Nanobody substitutions against a Fis family regulator from Catenovulum

A histidine on one of the target's helices is the landmark of this site, with a threonine one turn before it, a leucine one turn after, and a strand running nearby. The target is a Fis family transcriptional regulator from Catenovulum, possibly just one domain of it, and the binder is a 123-residue nanobody. All structures and changes in binding here are computed, and none has been checked by experiment.

Target sequence: MNKKQIKKTEKQIIEQLTKVCHLALAQIEGFVWLTHKVNYDQLQSSLIVICVFDTQASASQAQLKQQQITLKDWIVEHLKTVNICLNKPDKQIKLDNEQACEKQHQGNWHARISQL

Starting nanobody: QVQLVESGGGLVQAGGSLRLSCAASGRTSSIYWTGWFRQAPGKERESVAAINRDGDSTHYADSVKGRFTISRDNSKNTVYLQMNSLKPEDTAVYYCAAYPWDGGVNPIGRVYWGQGTQVTVSS

Predicted complex (target, then binder):
């Protein structure tokens, strides 16, 4: 992709994932933030969305309540509005939590996400 | 390192207007999005509106489109929610939230919440 296309696509991803973040902050207990990682040479296969919960317990509870499916559906639907279709959503959308990052990476999210 | 203080709540009759303010202090240059949320008794919290740092991107809940306007004054580090044509259904505690999500990895990008301001719309 050229620089103009990358800049436009990055803005579209941020805008759509921000809408998902607002839905999740409002409706999913324990959800605190999300971020993404992407290589624009391989957009649809490399885009990873990390949904972060405050504790390991709240992340586990979200899975028991099938809220990871709700997050997946919101992310897939919002990205589709800007013509981004994830190749493998179940692998490209990940749940994580602040307690795990604190225990395993001393709270350094940059280090933790770089290993993905 | 970011503190948010909401103000401007109160009691108003249906059809009236209020303007909420969210004043940010601390390391405000790291704030990328500021949003308004609300929660009524016995209901789930919902997103109301959000604005990015440059003010060129905004989002609104369907229930408030055309009635509420989010804006910002960067010289005062303040985000506003102008609420017009208020309805009893708008009665809630309104919270502002700020997050430094910039489209990449943001390991310090925690959501900061204000303590909330009550809005009561009487019929």
């Amino acid at each position: 992709m050229n620089k103009k296309q990358i800049k436009k696509t990055e803005k579209q991803i941020i805008e759509q994932l921000t809408k998902v973040c607002h839905l999740a902050l409002a409706q999913i207990e324990g959800f605190v933030w999300l971020t993404h990682k992407v290589n624009y040479d391989q957009l649809q296969s490399s885009l990873i969305v990390i949904c972060v919960f405050d504790t390991q317990a709240s992340a586990s509870q979200a899975q028991l309540k099938q809220q990871q499916i709700t997050l997946k559906d919101w992310i897939v639907e919002h990205l589709k509005t800007v013509n981004i279709c994830l190749n493998k959503p179940d692998k490209q959308i990940k749940l994580d939590n602040e307690q795990a990052c604190e225990k395993q990476h001393q709270g350094n999210w940059h280090a933790r996400i770089s290993q993905l | 390192q970011v503190q948010l203080v909401e103000s401007g709540g109160g009691l108003v009759q249906a059809g009236g207007s209020l303007r909420l303010s969210c004043a940010a202090s601390g390391r405000t240059s790291s704030i990328y999005w500021t949003g308004w949320f609300r929660q009524a008794p016995g209901k789930e919290r919902e997103s109301v509106a959000a604005i990015n740092r440059d003010g060129d991107s905004t989002h609104y809940a369907d229930s408030v489109k055309g009635r509420f306007t989010i804006s910002r004054d960067n010289s005062k580090n303040t985000v506003y929610l102008q609420m017009n044509s208020l309805k009893p259904e708008d009665t809630a505690v309104y919270y502002c939230a700020a997050y430094p999500w910039d489209g990449g990895v943001n390991p310090i990008g925690r959501v900061y919440w204000g303590q909330g301001t009550q809005v009561t719309v009487s019929s």

Numbering runs sequentially along each chain, with no antibody scheme. That histidine is the target's His22, and the binder meets it with framework residues Phe37 and Ser47 and with Tyr99 of CDR3. Binder Trp101 lies between the helix and the strand, while binder Asp56 and Arg110 form salt bridges with target Lys11 and Glu98. Both chains have a Trp33, so watch whose is meant. Each trial modifies the current lead, which at first is the starting nanobody.

Pro107→Ala: predicted binding holds steady versus the current lead. This CDR3 proline packs on the target's Trp109. Alanine instead touches target His36 and makes a backbone hydrogen bond to Thr35, while binder Trp101 loses contact with target Leu17. The gains and losses apparently cancel, and proline stays.

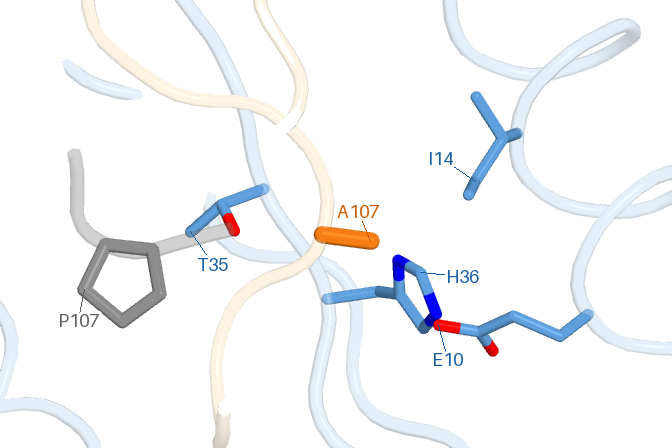
Pro107→Ala near target Thr35 and His36, with the old binder laid onto the new pose, the old side chain gray, the new one orange and target residues blue. In every panel, a dashed line is a polar contact in that particular model; some don't hold up in repeat predictions, and the text doesn't count them.

The binder bearing Tyr99→Arg is predicted to stick to the target worse than the current lead. Tyrosine packs on target Thr18 and His22 and hydrogen-bonds to the histidine. Arginine yields no reliable pose, perhaps because a flexible, charged chain cannot replace a flat ring here.

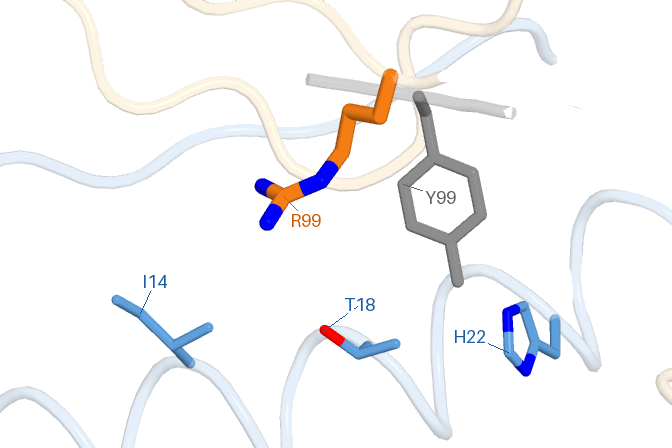
Tyr99→Arg beside target Ile14, Thr18 and His22.

Once Gly103→Arg/Pro107→Ile is introduced, the nanobody is expected to be a weaker binder. In the lead, these CDR3 positions provide a backbone hydrogen bond to target His36 and packing on target Trp109. The variant cannot be placed with confidence, and this trial alone does not say which substitution is responsible.

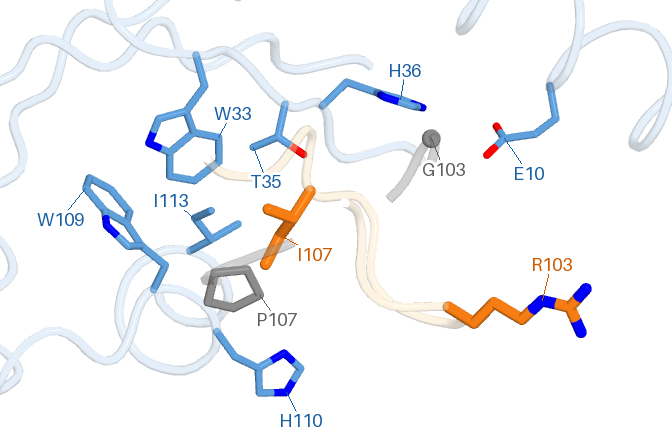
Gly103→Arg/Pro107→Ile laid onto the earlier pose, near target Thr35, His36 and Trp109.

Predicted binding strength for the Asp102→Val variant seems lower than for the current lead. This CDR3 aspartate only grazes target Ile14, yet valine leaves the pose uncertain. The contacts do not explain that, although an effect on loop shape is possible.

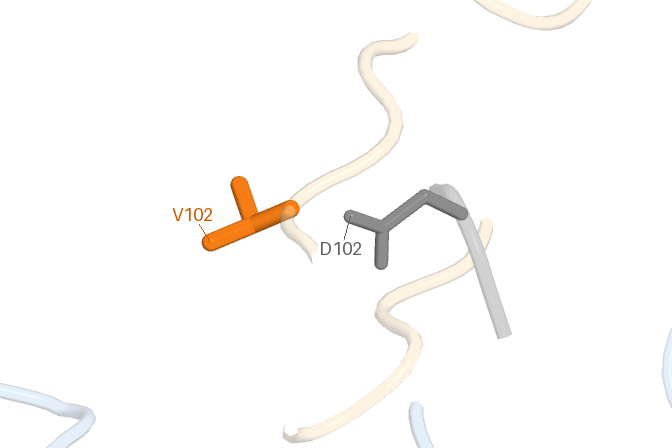
Asp102→Val laid onto the earlier pose, with no target residue close enough to draw.

Val105→Gln: computed binding stays about level with the current lead. Valine, in CDR3, brushes target His36, His110 and Ile113. Glutamine reaches target Val38, but binder Trp101 stops packing on target Thr35. That looks like an even trade, and valine is kept.

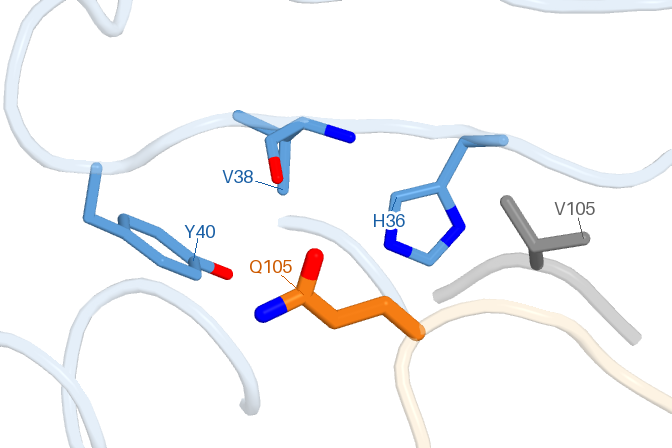
Val105→Gln near target His36, Val38 and Tyr40, with the old binder laid onto the new pose.

The binder bearing Gly103→Arg alone is predicted to hold the target less well than the current lead. Glycine's backbone hydrogen-bonds to target His36, whereas the arginine variant has no dependable pose. So this substitution is harmful even without Ile107, possibly because the loop needs glycine's small size or backbone freedom.

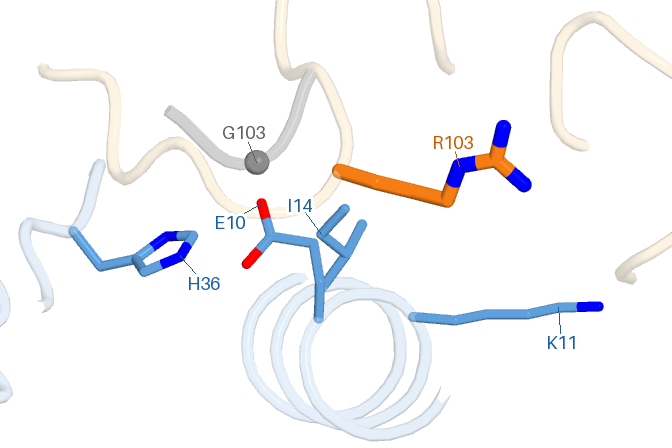
Gly103→Arg laid onto the earlier pose, near target Glu10, Lys11, Ile14 and His36.

With Trp33→Asn in place, the nanobody becomes a weaker binder in the prediction. This CDR1 tryptophan packs on target Thr18 and hydrogen-bonds to it. Asparagine can also form hydrogen bonds, but no trustworthy pose emerges to show what it does here. Tryptophan remains.

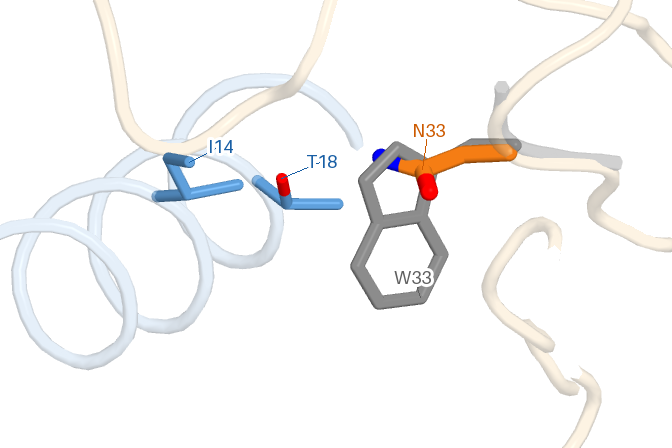
Trp33→Asn laid onto the earlier pose, beside target Ile14 and Thr18.

Predicted binding strength for the Pro100→Leu/Trp101→Tyr variant seems far higher than for the current lead, and it takes over as lead. Neither proline nor leucine at 100 touches the target steadily. Trp101 packs on target Ile14, Leu17, Thr18, Leu34, Thr35 and His36, with a hydrogen bond to Thr35. Tyrosine keeps only the packing on Ile14, Thr35 and His36, and hydrogen-bonds to His36 instead.

The whole pose also shifts. Binder Trp33 gains target Lys19, binder Ser47 hydrogen-bonds to target His22, and binder Ile108 settles on the target's Trp33. Meanwhile CDR2 loses the links from its Asp56 and Ser57 to target Lys11 and Glu15. A smaller ring or a loop freed of proline may let the binder seat better, but the credit belongs to the pair.

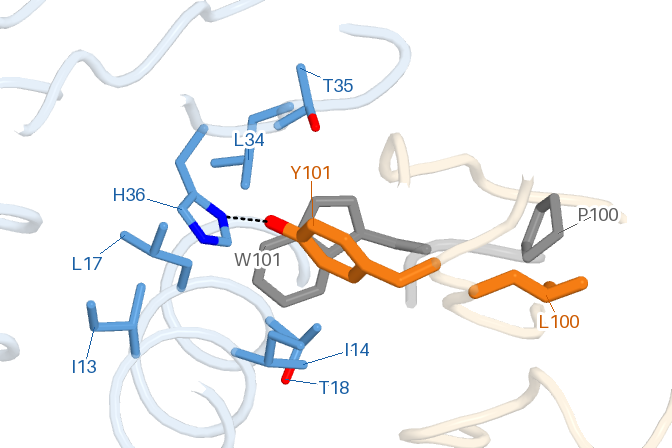
Pro100→Leu/Trp101→Tyr among target Ile14, Leu17, Thr18, Thr35 and His36.

Gly103→Tyr: predicted binding deteriorates versus the current lead. In the shifted pose, glycine only skims target His110. Tyrosine adds packing on target Ile14, but binder Tyr101 loses its contact with target Thr35. As with arginine, a bulky side chain here may disturb the loop.

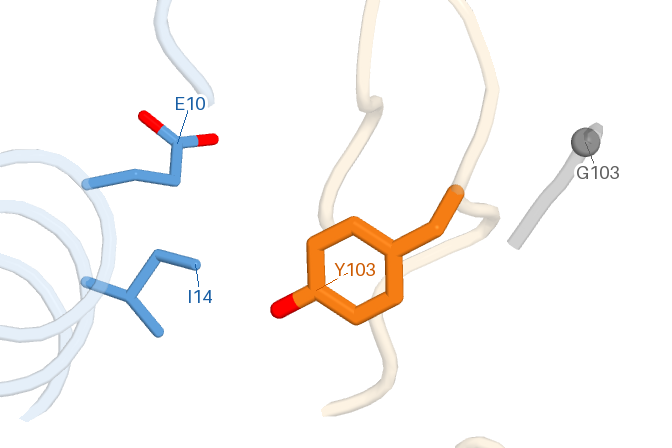
Gly103→Tyr near target Glu10 and Ile14, with the old binder laid onto the new pose.

The binder bearing Tyr101→Phe is expected to stick worse than the current lead. Phenylalanine still packs on target Ile14 and His36, but both the hydrogen bond to His36 and the packing on Thr35 disappear. The two residues differ only by a hydroxyl, which suggests that this group helps hold the ring in position.

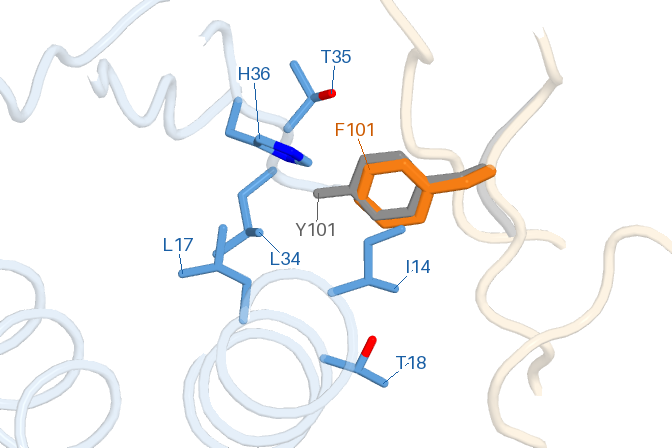
Tyr101→Phe beside target Ile14, Thr35 and His36.

Once Tyr101→Gly is introduced, the nanobody is predicted to be a far weaker binder. Glycine makes no lasting contact and the pose moves. Binder Trp33, Phe37 and Ile108 lose target Lys19, Ala26 and Trp33, respectively. The starting salt bridges to target Lys11 and Glu98 return, but apparently cannot make up for the missing ring.

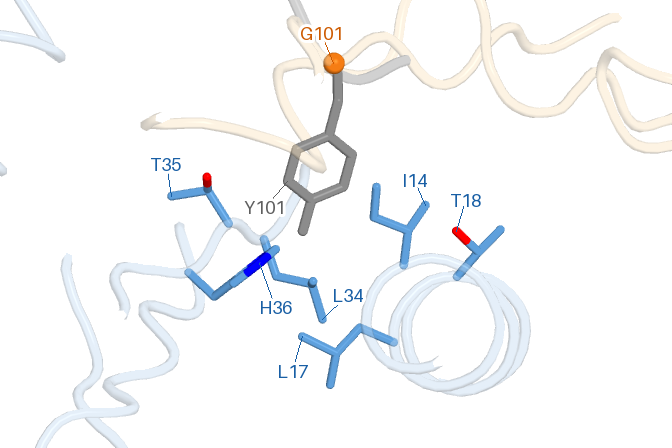
Tyr101→Gly beside target Ile14, Leu17, Thr35 and His36.

Computed binding strength for the Val111→Phe variant seems far lower than for the current lead. This CDR3 valine packs on the target's Leu25 and Trp33, and phenylalanine gives no credible pose. Both side chains are hydrophobic, so the likely trouble is a ring too large for the space.

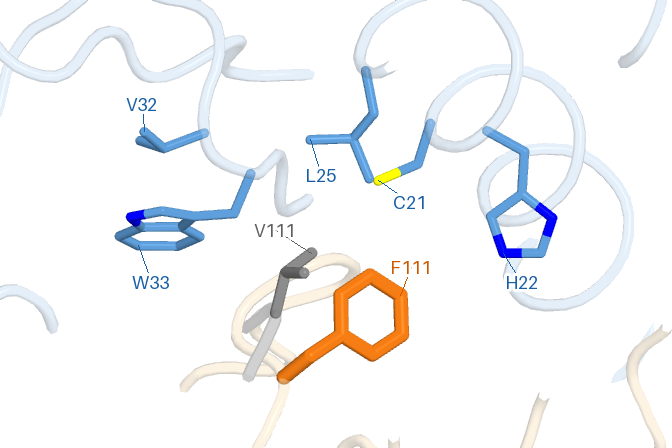
Val111→Phe near target Cys21, His22, Leu25 and Trp33.

Tyr32→Phe: modelled binding deteriorates sharply versus the current lead. Either ring packs on target Ile14 from CDR1, and the only other visible difference is that binder Tyr101 loses target Thr35. The hydroxyl may help organize the loops, but the contacts do not account for so large a drop.

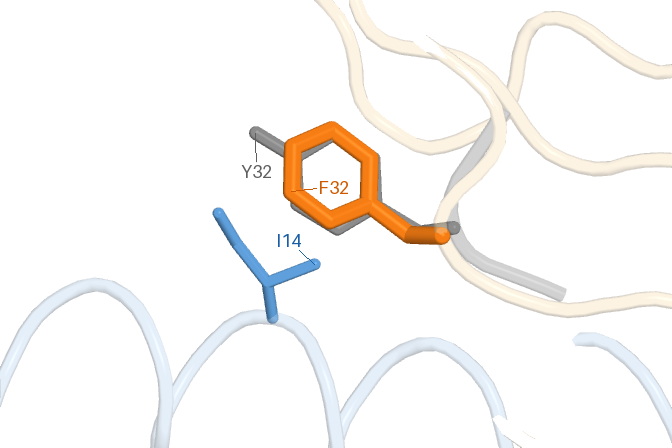
Tyr32→Phe beside target Ile14.

The binder bearing Asn106→Gly/Arg110→Lys is predicted to stick far worse than the current lead. CDR3 position 106 swaps a glancing contact with target His110 for one with Thr35. Where arginine only brushes the target's Trp33, lysine packs on it and forms a salt bridge with Glu98. However, the pose shifts, binder Ile108 comes off target Trp33 and Trp109, and binder Trp33 leaves target Lys19. The lost packing probably outweighs the new charge pair, though neither substitution can be singled out.

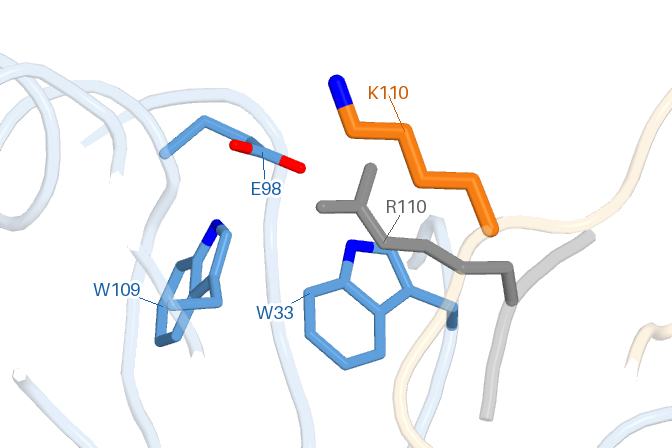
The Arg110→Lys half of the pair, near target Trp33, Glu98 and Trp109.

Once Trp33→Ser/Asn106→Gly is introduced, the nanobody is expected to be a weaker binder. Serine only grazes target Thr18, giving up tryptophan's hydrogen bond there and its packing on Thr18 and Lys19. Gly106 skims target His110 much as asparagine does, and binder Tyr101 loses target Thr35. Either substitution could be behind the decline.

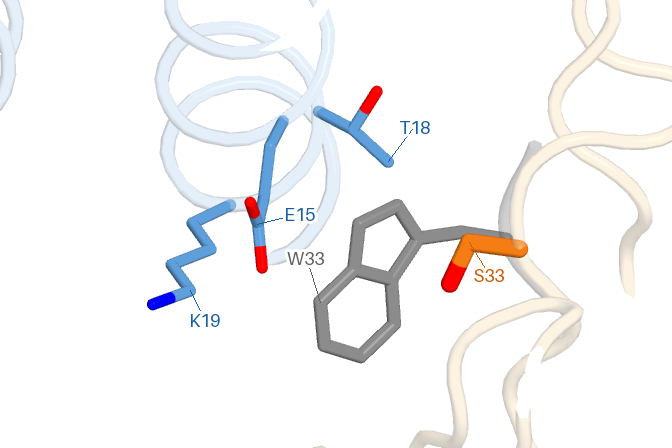
The Trp33→Ser half of the pair, near target Glu15, Thr18 and Lys19.

Predicted binding strength for the Val105→Leu/Arg110→Lys variant seems lower than for the current lead. Neither valine nor leucine at 105 has a steady contact, and lysine packs on the target's Trp33, this time without a salt bridge. Binder Asp102 gains a hydrogen bond to target His110, but binder Tyr101 again loses target Thr35, which may be the costlier change.

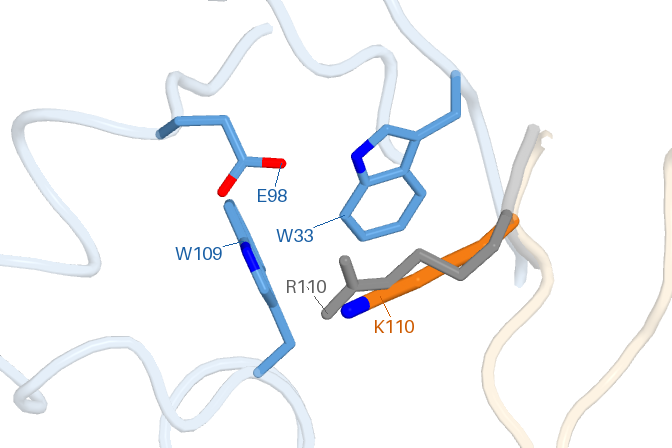
The Arg110→Lys half of the pair, with target Trp33, Glu98 and Trp109.

Gly35→Pro/Arg110→Lys: predicted binding falls steeply versus the current lead. In the lead, Gly35 at the end of CDR1 lightly touches target His22 and Arg110 brushes the target's Trp33. The variant has no reliable pose. Proline lacks a backbone NH and could disrupt the nanobody's own strand, but its effect is not separated from lysine's.

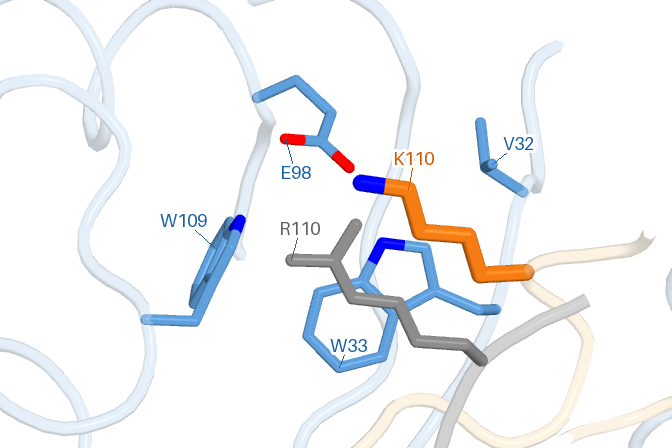
The Arg110→Lys half of the pair, near target Val32, Trp33, Glu98 and Trp109.

The binder bearing Trp33→Ser alone is predicted to stick better than the current lead, and replaces it. Serine makes only a faint contact with target Thr18, losing the hydrogen bond and the packing on Thr18 and Lys19, so its own contacts do not explain the gain. Less bulk may help this pose, but asparagine did poorly in the starting design, so smaller is not a general rule. This time binder Tyr101 keeps target Thr35. The comparison also points to Asn106→Gly as the liability when it accompanies Ser33.

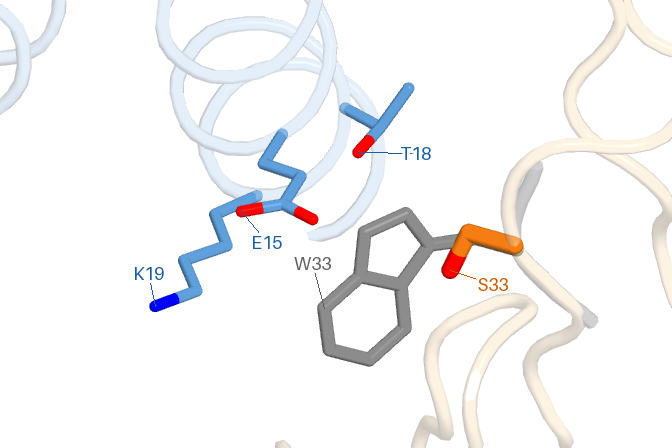
Trp33→Ser beside target Glu15, Thr18 and Lys19.

The best design overall therefore carries Trp33→Ser/Pro100→Leu/Trp101→Tyr. It has a confidently modelled interface and is predicted to bind far better than the starting nanobody.

Final nanobody: QVQLVESGGGLVQAGGSLRLSCAASGRTSSIYSTGWFRQAPGKERESVAAINRDGDSTHYADSVKGRFTISRDNSKNTVYLQMNSLKPEDTAVYYCAAYLYDGGVNPIGRVYWGQGTQVTVSS

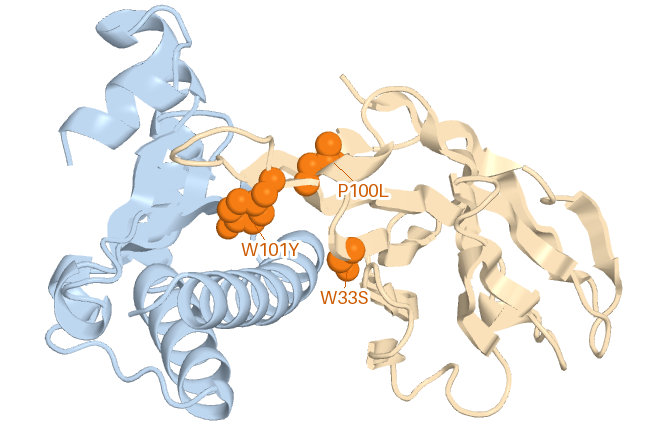
The whole final complex, with the target pale blue, the binder pale orange and the side chains that differ from the start as orange spheres.

For this target, the predictions favor aromatic and hydrophobic cover over the helix, backed by hydrogen bonds. Binder Tyr99 spans target Thr18, Cys21, His22 and Leu25 and hydrogen-bonds to His22. The binder's framework contributes too: Phe37 and Trp113 pack on target Leu25, Arg45 bonds to its backbone, and Ser47 bonds to target His22. Tyrosine is preferred over phenylalanine at binder positions 32 and 101, both against target Ile14, with Tyr101 also reaching Thr35 and His36.

Around the target's Trp33, the models favor compact aliphatic side chains, as in binder Ile108 and Val111. Binder Asp54 and Arg110 end up paired with target Lys11 and Glu98, although Asp54 also sits near the like-charged Glu15. Serine is the preferred residue at binder position 33, alongside Leu100 and Tyr101.

In the binder, the predictions argue against bulk at 103 or 111, arginine at 99, valine at 102, and glycine at 101 or 106. Every variant containing Lys110 is also predicted to bind worse, though that substitution is never tested alone. Above all, they favor preserving how CDR3 sits against the target's strand, since a new contact elsewhere often fails to repay the packing lost there.